The target was a bacterial cyclic-phosphate processing Receiver domain-containing protein.

Target sequence: MKVYLDDERPTPDGWVSARWPEDVISLLKSGRVTHISLDHDLGDDKHGTGYDVLKWIEREVATASFDPPEISIHTSNVSARQKMQLAVSSIKRFTGK

Starting antibody Fv, numbered sequentially along each chain: VH: QVQLQESGPGLVKPSETLSLTCTVSGFSISSYSSHWVRQAPGKGLEWLGVIHSSGNPIYNTPFTSRLTISVDTSKNQFSLKLSSVTAADTAVYYCARFVSEDDSHWGQGTLVTVSS VL: EIVLTQSPDFQSVTPKEKVTITCRASQSVRSYLHWYQQKPDQSPKLLIKHASTLVSGIPSRFSGSGSGTDFTLTINSLEAEDAATYYCQQLEEVPTTFGQGTKLEIK

Computed backbone of the complex, before any changes:
């Protein structure tokens, strides 16, 4: 299963649409997600951002040895992309992916 | 029943390497990340680091140059080595399993004294 | 790194009284905060997980509350066996960190 987190862009063919971080996290808990692609800005930062998904993954690898999916970042927010890429790199180093 | 047990020398000379092993039963360390925590006499709890079941560690910043954590899944064990020890490294050392939304489990701890 | 600051550091209390211990985080840990009890020469014992969930087998006089940065451990009707040092721990991020501890002594 490939999951695409965005509030505006059309979901690519073959991907499952997700609107909020908790929707992605619920799917990740199923163990069937092989790929995620994350936007950061979802229209209401108080509800959440794509960065919240990466923070959840960081916690789960440090406790339950969670097996993370392939992670891509598709946000146009430059500062958020940098922060999110650092988190992706940290997850990859810790899990050996 | 989940059980963690620390073992290793209780006395280490200054400048030498402190070495401990945690032996685990009741679960497989390949399913969880494994943690080390220490507590100096009369002091608080200090997290040292964690190792993923793949063998990749994260160390607490002050220890990055001296600490090595490793895992041996065939023995259901993980270990700690702390090089260049001083009296400030005298502490009770705990191995632990932390789970974000479930119970945590600790070993009973082992005192390591750094002294000439 | 997320710093956890407990208050008070030490408290001498009378049996059967209500005791509150606070833990303040330097940034939000949401609800990923645990409370431990530690007696002399023992390993820490988990009391409260995920801010407010009582661990099975822990007496109901213990409760936890809070979210974000401000958390409270409450002991209703303190018993003599509750004399111990109490720690909070955050699991929001690595490195996981602990509060400096609160020592409770019985009068």
């Amino acid at each position: 299963m490939k999951v695409y987190l965005d509030d505006e862009r059309p979901t690519p063919d073959g991907w499952v649409s997700a609107r909020w971080p908790e929707d992605v996290i619920s799917l990740l808990k199923s163990g069937r997600v092989t790929h995620i692609s994350l936007d950061h800005d979802l229209g209401d930062d108080k509800h959440g951002t794509g960065y919240d998904v990466l923070k959840w993954i960081e916690r789960e690898v440090a406790t339950a040895s969670f097996d993370p999916p392939e992670i891509s970042i598709h946000t146009s927010n430059v500062s958020a992309r940098q922060k999110m890429q650092l988190a992706v790199s940290s997850i990859k180093r810790f899990t050996g992916k | 029943q989940v059980q963690l047990q620390e073992s290793g020398p209780g006395l280490v000379k200054p400048s030498e390497t402190l070495s401990l092993t945690c032996t685990v039963s009741g679960f497989s360390i390949s399913s969880y990340s494994s943690h080390w925590v220490r507590q100096a006499p009369g002091k608080g709890l200090e997290w040292l680091g964690v190792i993923h079941s793949s063998g990749n560690p994260i160390y607490n910043t002050p220890f990055t140059s001296r600490l090595t954590i490793s895992v041996d899944t065939s023995k259901n064990q993980f270990s700690l080595k702390l090089s260049s020890v001083t009296a400030a490294d005298t502490a009770v050392y705990y191995c632990a399993r932390f789970v974000s939304e479930d119970d945590s489990h600790w070993g009973q701890g082992t005192l390591v004294t750094v002294s000439s | 790194e997320i710093v956890l600051t407990q208050s008070p550091d030490f408290q001498s209390v009378t049996p059967k009284e209500k005791v509150t211990i606070t833990c303040r985080a330097s940034q939000s840990v949401r609800s990923y905060l645990h409370w431990y009890q530690q007696k002399p020469d023992q390993s820490p014992k988990l009391l409260i997980k995920h801010a407010s969930t009582l661990v099975s087998g822990i007496p109901s006089r213990f409760s936890g509350s809070g979210s974000g940065t401000d958390f409270t451990l409450t002991i209703n009707s303190l018993e003599a066996e509750d004399a111990a040092t109490y720690y909070c721990q955050q699991l929001e991020e690595v490195p996981t960190t602990f509060g400096q501890g609160t020592k409770l002594e019985i009068k």

Nothing here was measured: the structures were predicted, and every statement about binding was inferred from them.

The first mutant changed S to L at position 31 of VH, and predicted affinity decreased relative to the starting design. VH S31 had only grazed target A64 and S65. The mutant could not be placed reliably on the target, so the cost of the larger, nonpolar side chain went unexplained. The starting design remained the incumbent, the best so far and the basis for the next mutant.

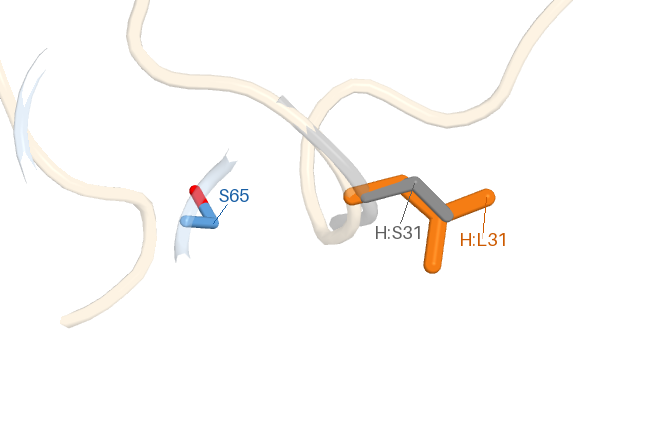
S to L at VH position 31 beside target S65, with the old side chain gray, the new one orange and the target blue. In every panel, a dashed line is a polar contact in that particular model; the text counts only contacts that most of the models share.

With H to W at position 52 of VH, the modelled interaction got weaker. VH H52 had rested against target S65, F94 and T95. No dependable pose emerged for the mutant, but the double ring of tryptophan may have been too large for a space that suited histidine.

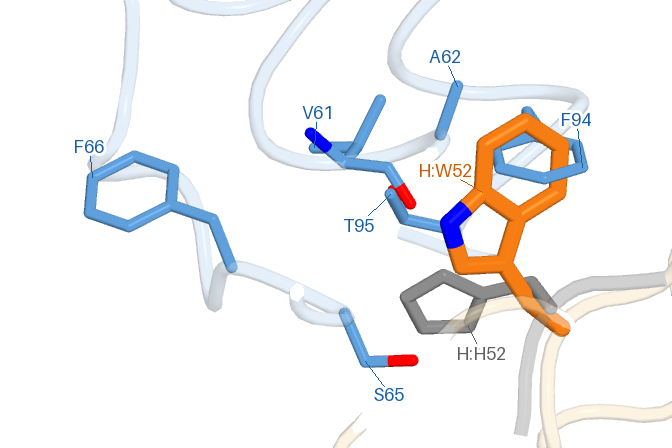
H to W at VH position 52, laid onto the incumbent's pose, with target residues including S65, F94 and T95.

Two VH replacements together, H to F at position 35 and V to M at position 50, gave a poorer predicted binder. VH H35 had hydrogen-bonded to the backbone of target A62, and VH V50 had lain against target F94. A phenylalanine side chain cannot make that bond, and methionine is longer and more flexible than valine. Either could have mattered, and the mutant's placement was uncertain.

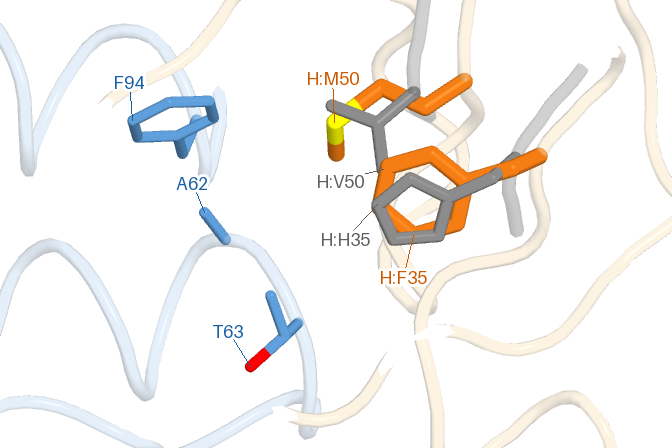
H to F at VH position 35 and V to M at VH position 50, with target A62, T63 and F94.

After N to Q at position 56 of VH, computed binding went down. VH N56 had been another of the residues gathered around target F94. Glutamine carries the same amide one carbon farther out, so reach may have mattered here, although the new complex was too uncertain to confirm this.

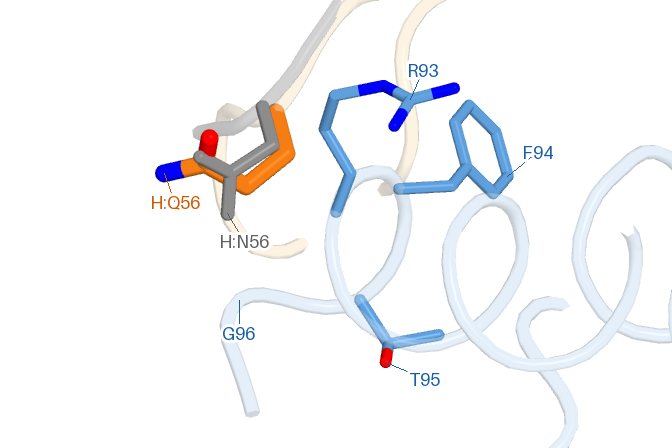
N to Q at VH position 56, with target R93, F94, T95 and G96.

The mutant with Y to T at position 32 of VH was expected to be a weaker binder. VH Y32 had hydrogen-bonded to target S65 through its backbone, which threonine could in principle also do. The ring may therefore have helped to hold the CDR-H1 loop in shape, but there was no trustworthy pose to check.

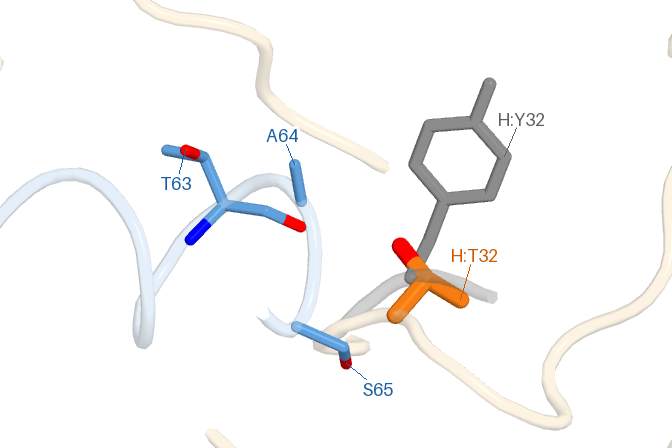
Y to T at VH position 32, laid onto the incumbent's pose, with target T63, A64 and S65.

In VL, R to W at position 30 was paired with V to Y at position 94, and predicted affinity decreased. VL R30 had sat near target R59, positive charge beside positive charge, while VL V94 had just brushed target A62. Any relief from that repulsion apparently failed to offset the addition of two bulky rings. The prediction settled on no clear arrangement, and neither replacement could be singled out.

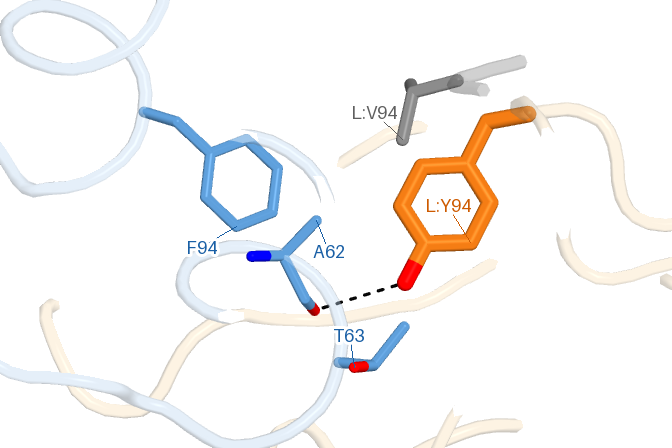
V to Y at VL position 94, with target A62, T63 and F94.

With E to Y at position 92 of VL, the modelled interaction got stronger. VL E92 had formed a salt bridge with target R59. The tyrosine instead lay against target K55 and R59, and its backbone hydrogen-bonded to R59. Lysine and arginine have long hydrocarbon stems, which offer an aromatic ring a useful surface.

The neighbours changed too. VL R30 exchanged its closeness to target R59 for a salt bridge with target D52, VL E93 paired with target K55, and VL L91 met target T63. Giving up one salt bridge seems to have allowed a better fit across this patch. The mutant became the incumbent, and VL Y92 was carried forward.

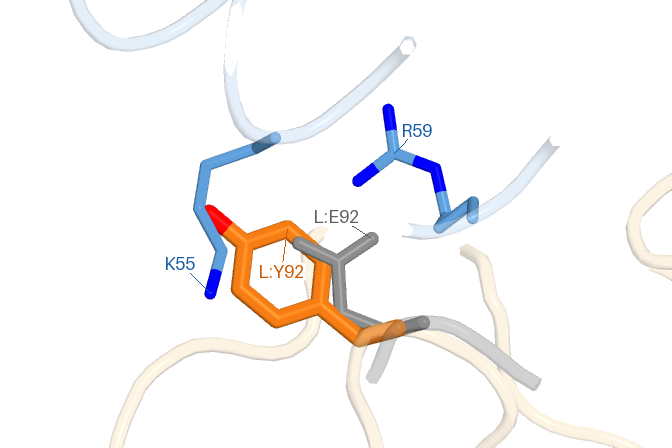
E to Y at VL position 92, with target K55 and R59.

On that background, Y to L at position 32 of VH produced a poorer predicted binder. The leucine touched target A64, but the position's backbone hydrogen bond to target S65 was gone. Next door, VH S33 lost its backbone bonds to target T63 and S65 and its packing against T63. A new bond from VH S54 to the backbone of target F94 evidently did not compensate. As with threonine, the result suggested that tyrosine supported the loop.

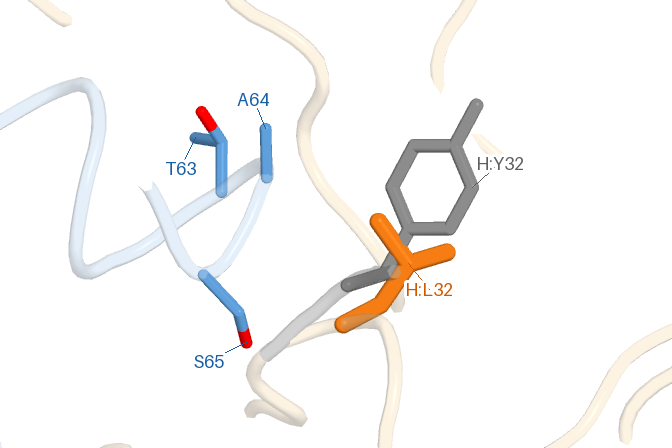
Y to L at VH position 32, with target T63, A64 and S65.

When Y to T at position 32 of VH was combined with S to D at position 53 of VH, computed binding went down sharply. Both original residues had hydrogen-bonded to target S65, and the mutant had no reliable pose. Threonine had already been unfavorable alone in the starting design. Aspartate may have added the cost of burying a charge, but its share was not isolated.

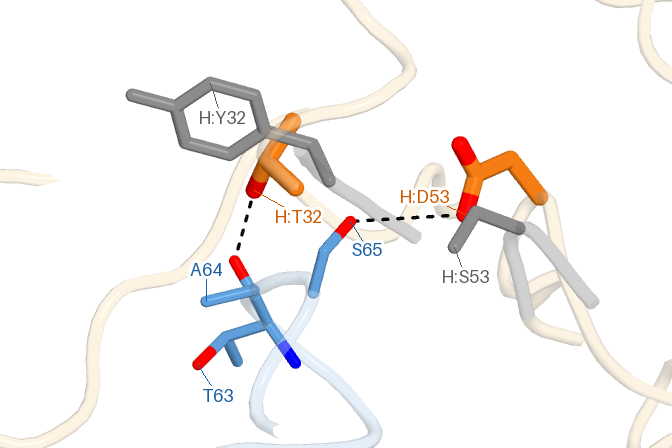
Y to T at VH position 32 and S to D at VH position 53, with target T63, A64 and S65.

The next mutant changed S to N at position 33 of VH, and predicted affinity increased greatly. The serine had hydrogen-bonded to target V61, T63 and S65 and rested against A62 and T63. Asparagine bonded to the backbones of both target V61 and A62, kept a bond from its own backbone to target S65, and pressed against S65 and F94. Its longer amide side chain probably suited the backbone groups exposed where the target helix ended.

Elsewhere, VH N56 gained a bond to the backbone of target R93, and VL V94 settled against target A62. The hydrogen bonds from VH Y32 and H35 disappeared, as did a contact between VH H52 and target V61, so the gain did not require preserving every interaction. VH N33 joined VL Y92 in the new incumbent.

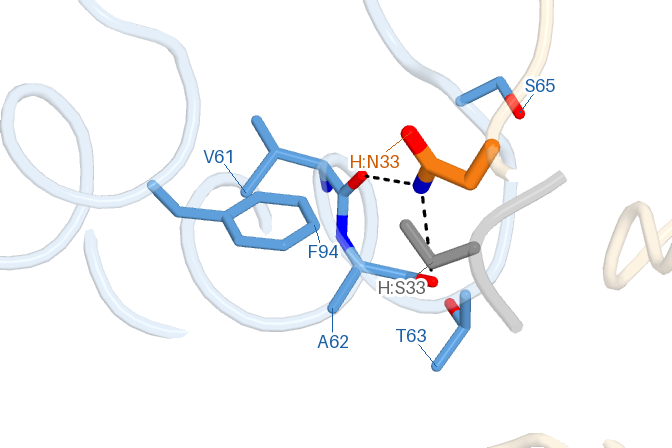
S to N at VH position 33, with target V61, A62, T63, S65 and F94.

A mutant carrying I to E at position 58 and V to M at position 99, both in VH, was expected to be a much weaker binder. VH I58 had leaned on target F94, and VH V99 on target A64. A charge beside the phenyl ring or a longer chain beside the alanine could each have spoiled a nonpolar fit, but the modelled complex was too doubtful to tell.

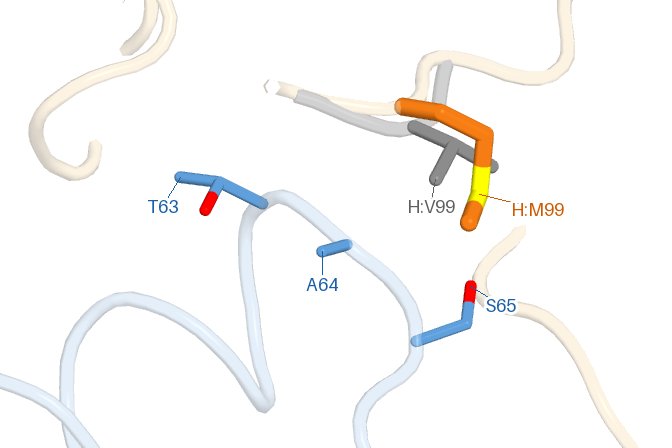
V to M at VH position 99, laid onto the incumbent's pose, with target T63, A64 and S65.

Pairing P to A at position 57 of VH with R to K at position 30 of VL gave a better predicted binder. The alanine, like the proline, only skimmed target F94. VL R30 had no persistent contact in the incumbent, whereas the lysine sat near the like-charged target R59, and VH S54 lost its bond to the backbone of target T95. These contacts did not explain the gain, and neither replacement could be credited alone. Both were carried into the new incumbent.

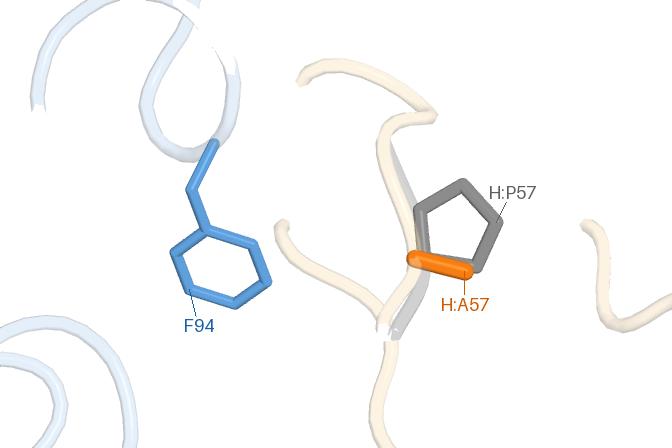
P to A at VH position 57, with target F94.

With Y to L at position 32 and L to D at position 91, both in VL, the modelled interaction got much weaker. VL position 32 stayed at the fringe, near target E60. VL L91 had packed against target T63, while the aspartate made only a backbone hydrogen bond to it. In CDR-H3, VH V99 lost target A64, and VH S100 lost both its backbone bond and its packing with target T63. The cost of these VL replacements may thus have come partly through VH.

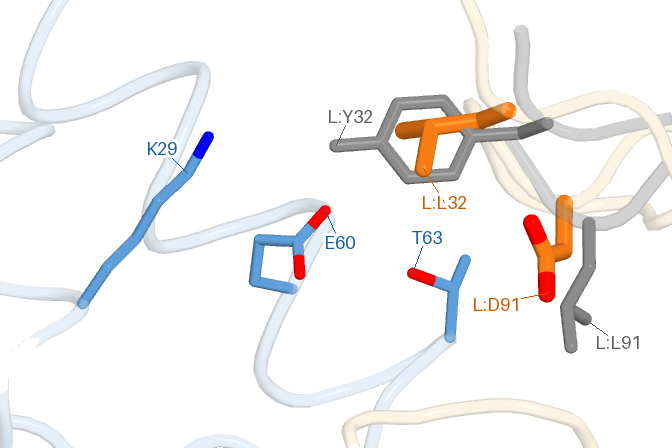
Y to L at VL position 32 and L to D at VL position 91, with target K29, E60 and T63.

A single replacement, Y to W at position 32 of VL, sent computed binding far down. The tyrosine had lightly touched target K29 and E60, and the tryptophan instead brushed target W56 and R59. VH S100 again lost its hold on target T63. That loss apparently outweighed a new bond from VH N56 to the backbone of target F94 and the separation of VL K30 from target R59. Even a residue with little direct contact could matter, perhaps by positioning a neighbouring loop.

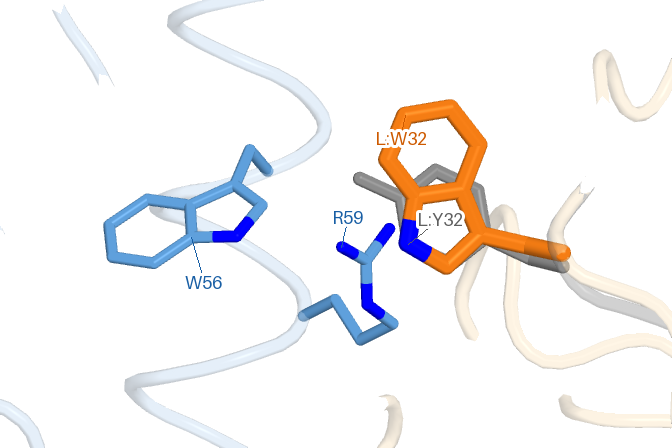
Y to W at VL position 32, with the old binder laid onto the new pose beside target W56 and R59.

After V to S at position 99 of VH, predicted affinity decreased steeply. Valine had fitted against the methyl group of target A64, whereas the small, polar serine hardly reached T63 or A64. VH S100 came away from target T63 and VH V50 from target F94, although VH N56 gained a bond to the F94 backbone. A branched, nonpolar side chain here seemed to help seat CDR-H3.

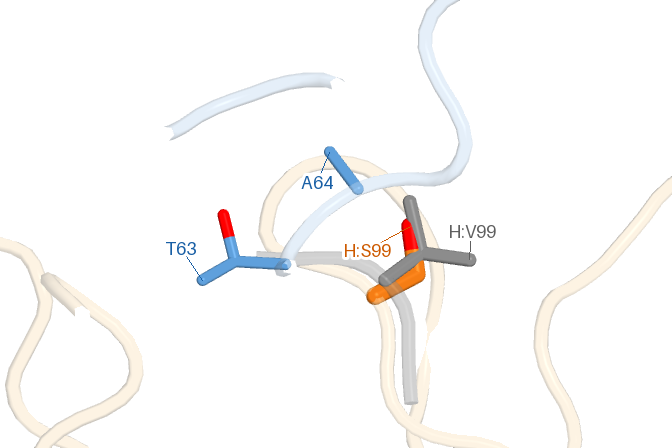
V to S at VH position 99, with target T63 and A64.

Changing N to S at position 33 of VH, which restored the starting residue, made a far poorer predicted binder. Serine recovered its earlier contacts, and those of VH Y32, H35 and H52 returned. However, asparagine's bond to the backbone of target A62 and its packing against target F94 were lost, and VH V99 and S100 let go of target A64 and T63. The preference for asparagine therefore held in a second background.

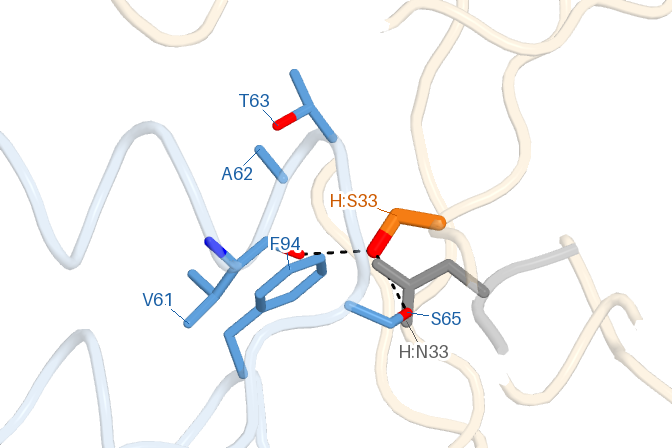
N to S at VH position 33, with target V61, A62, T63, S65 and F94.

The mutant with H to E at position 52 and N to W at position 56, both in VH, was expected to be a far weaker binder. VH H52 had lain against target F94 and T95, while VH N56 had touched target R93 and F94 and bonded to the R93 backbone. No credible pose was found. Added charge and added bulk were both plausible causes, at positions where single replacements had already fared poorly.

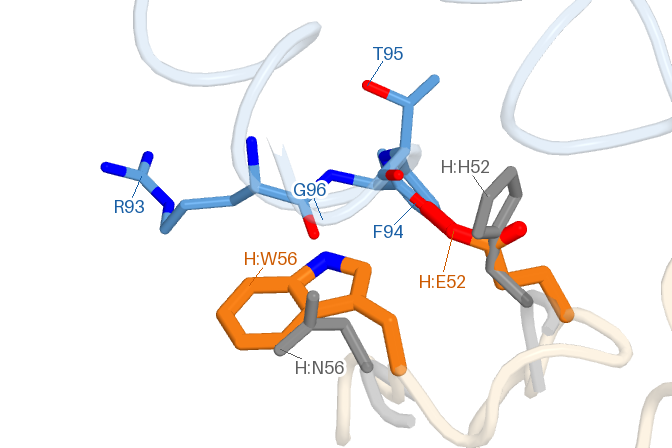
H to E at VH position 52 and N to W at VH position 56, with target R93, F94, T95 and G96.

When S to N at position 100 of VH accompanied T to V at position 96 of VL, computed binding went down by a wide margin. VH S100 had nestled against target T63 with a backbone-to-backbone hydrogen bond, and the asparagine lay against target A64 instead. VH V99 lost that alanine, and VH N33 and V50 lost target F94. New contacts from VH Y32, VH N56 and VL Y32 did not make up the difference. VL position 96 had no lasting target contact before or after, which pointed toward the VH replacement without excluding an indirect effect from VL.

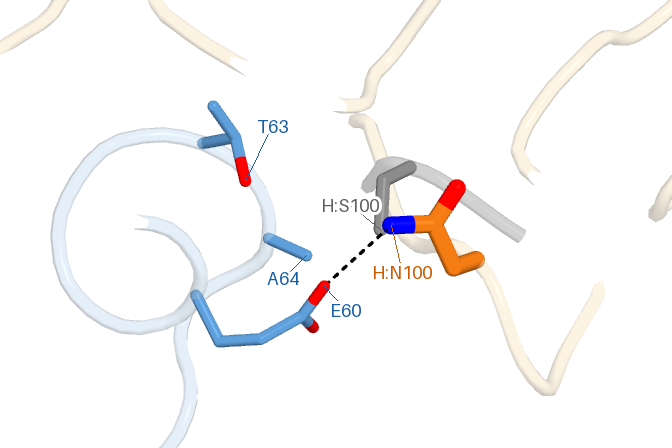
S to N at VH position 100, with target E60, T63 and A64.

The best design overall carried S to N at position 33 and P to A at position 57 of VH, with R to K at position 30 and E to Y at position 92 of VL. It was a far better predicted binder than the start, and its interface was modelled with confidence.

Final design: VH: QVQLQESGPGLVKPSETLSLTCTVSGFSISSYNSHWVRQAPGKGLEWLGVIHSSGNAIYNTPFTSRLTISVDTSKNQFSLKLSSVTAADTAVYYCARFVSEDDSHWGQGTLVTVSS VL: EIVLTQSPDFQSVTPKEKVTITCRASQSVKSYLHWYQQKPDQSPKLLIKHASTLVSGIPSRFSGSGSGTDFTLTINSLEAEDAATYYCQQLYEVPTTFGQGTKLEIK

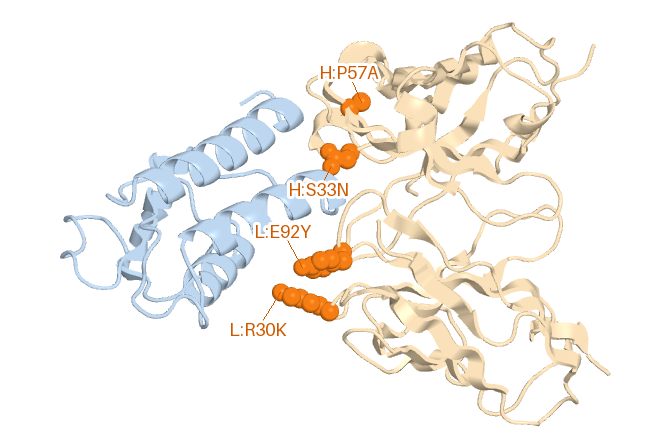
The whole final complex, with the target pale blue, the binder pale orange and side chains that differ from the start as orange spheres.

The predictions favored a binder that held the target's helix end and loop from V61 to S65 while surrounding target F94. The clearest preference was for asparagine at VH position 33, which bonded to the target backbone and also reached F94. Around that ring, the favored design kept nonpolar VH V50 and I58 with moderately sized VH H52 and N56. Target A64 and T63 were best served by compact, nonpolar VH V99, small VH S100 and nonpolar VL L91. Beside target R59, tyrosine was preferred to glutamate at VL position 92, while VH E101 supplied a salt bridge to target K29 that no mutant tested. VH A57 and VL K30 were supported only as a pair.

The predictions went against mutants that added bulk or charge around target F94, and against those that replaced Y32 in either VH or VL, despite the modest direct contacts of both tyrosines. Separation of VH S100 from target T63 recurred among the large predicted losses, even when the replacement lay in VL, which made that contact one to protect.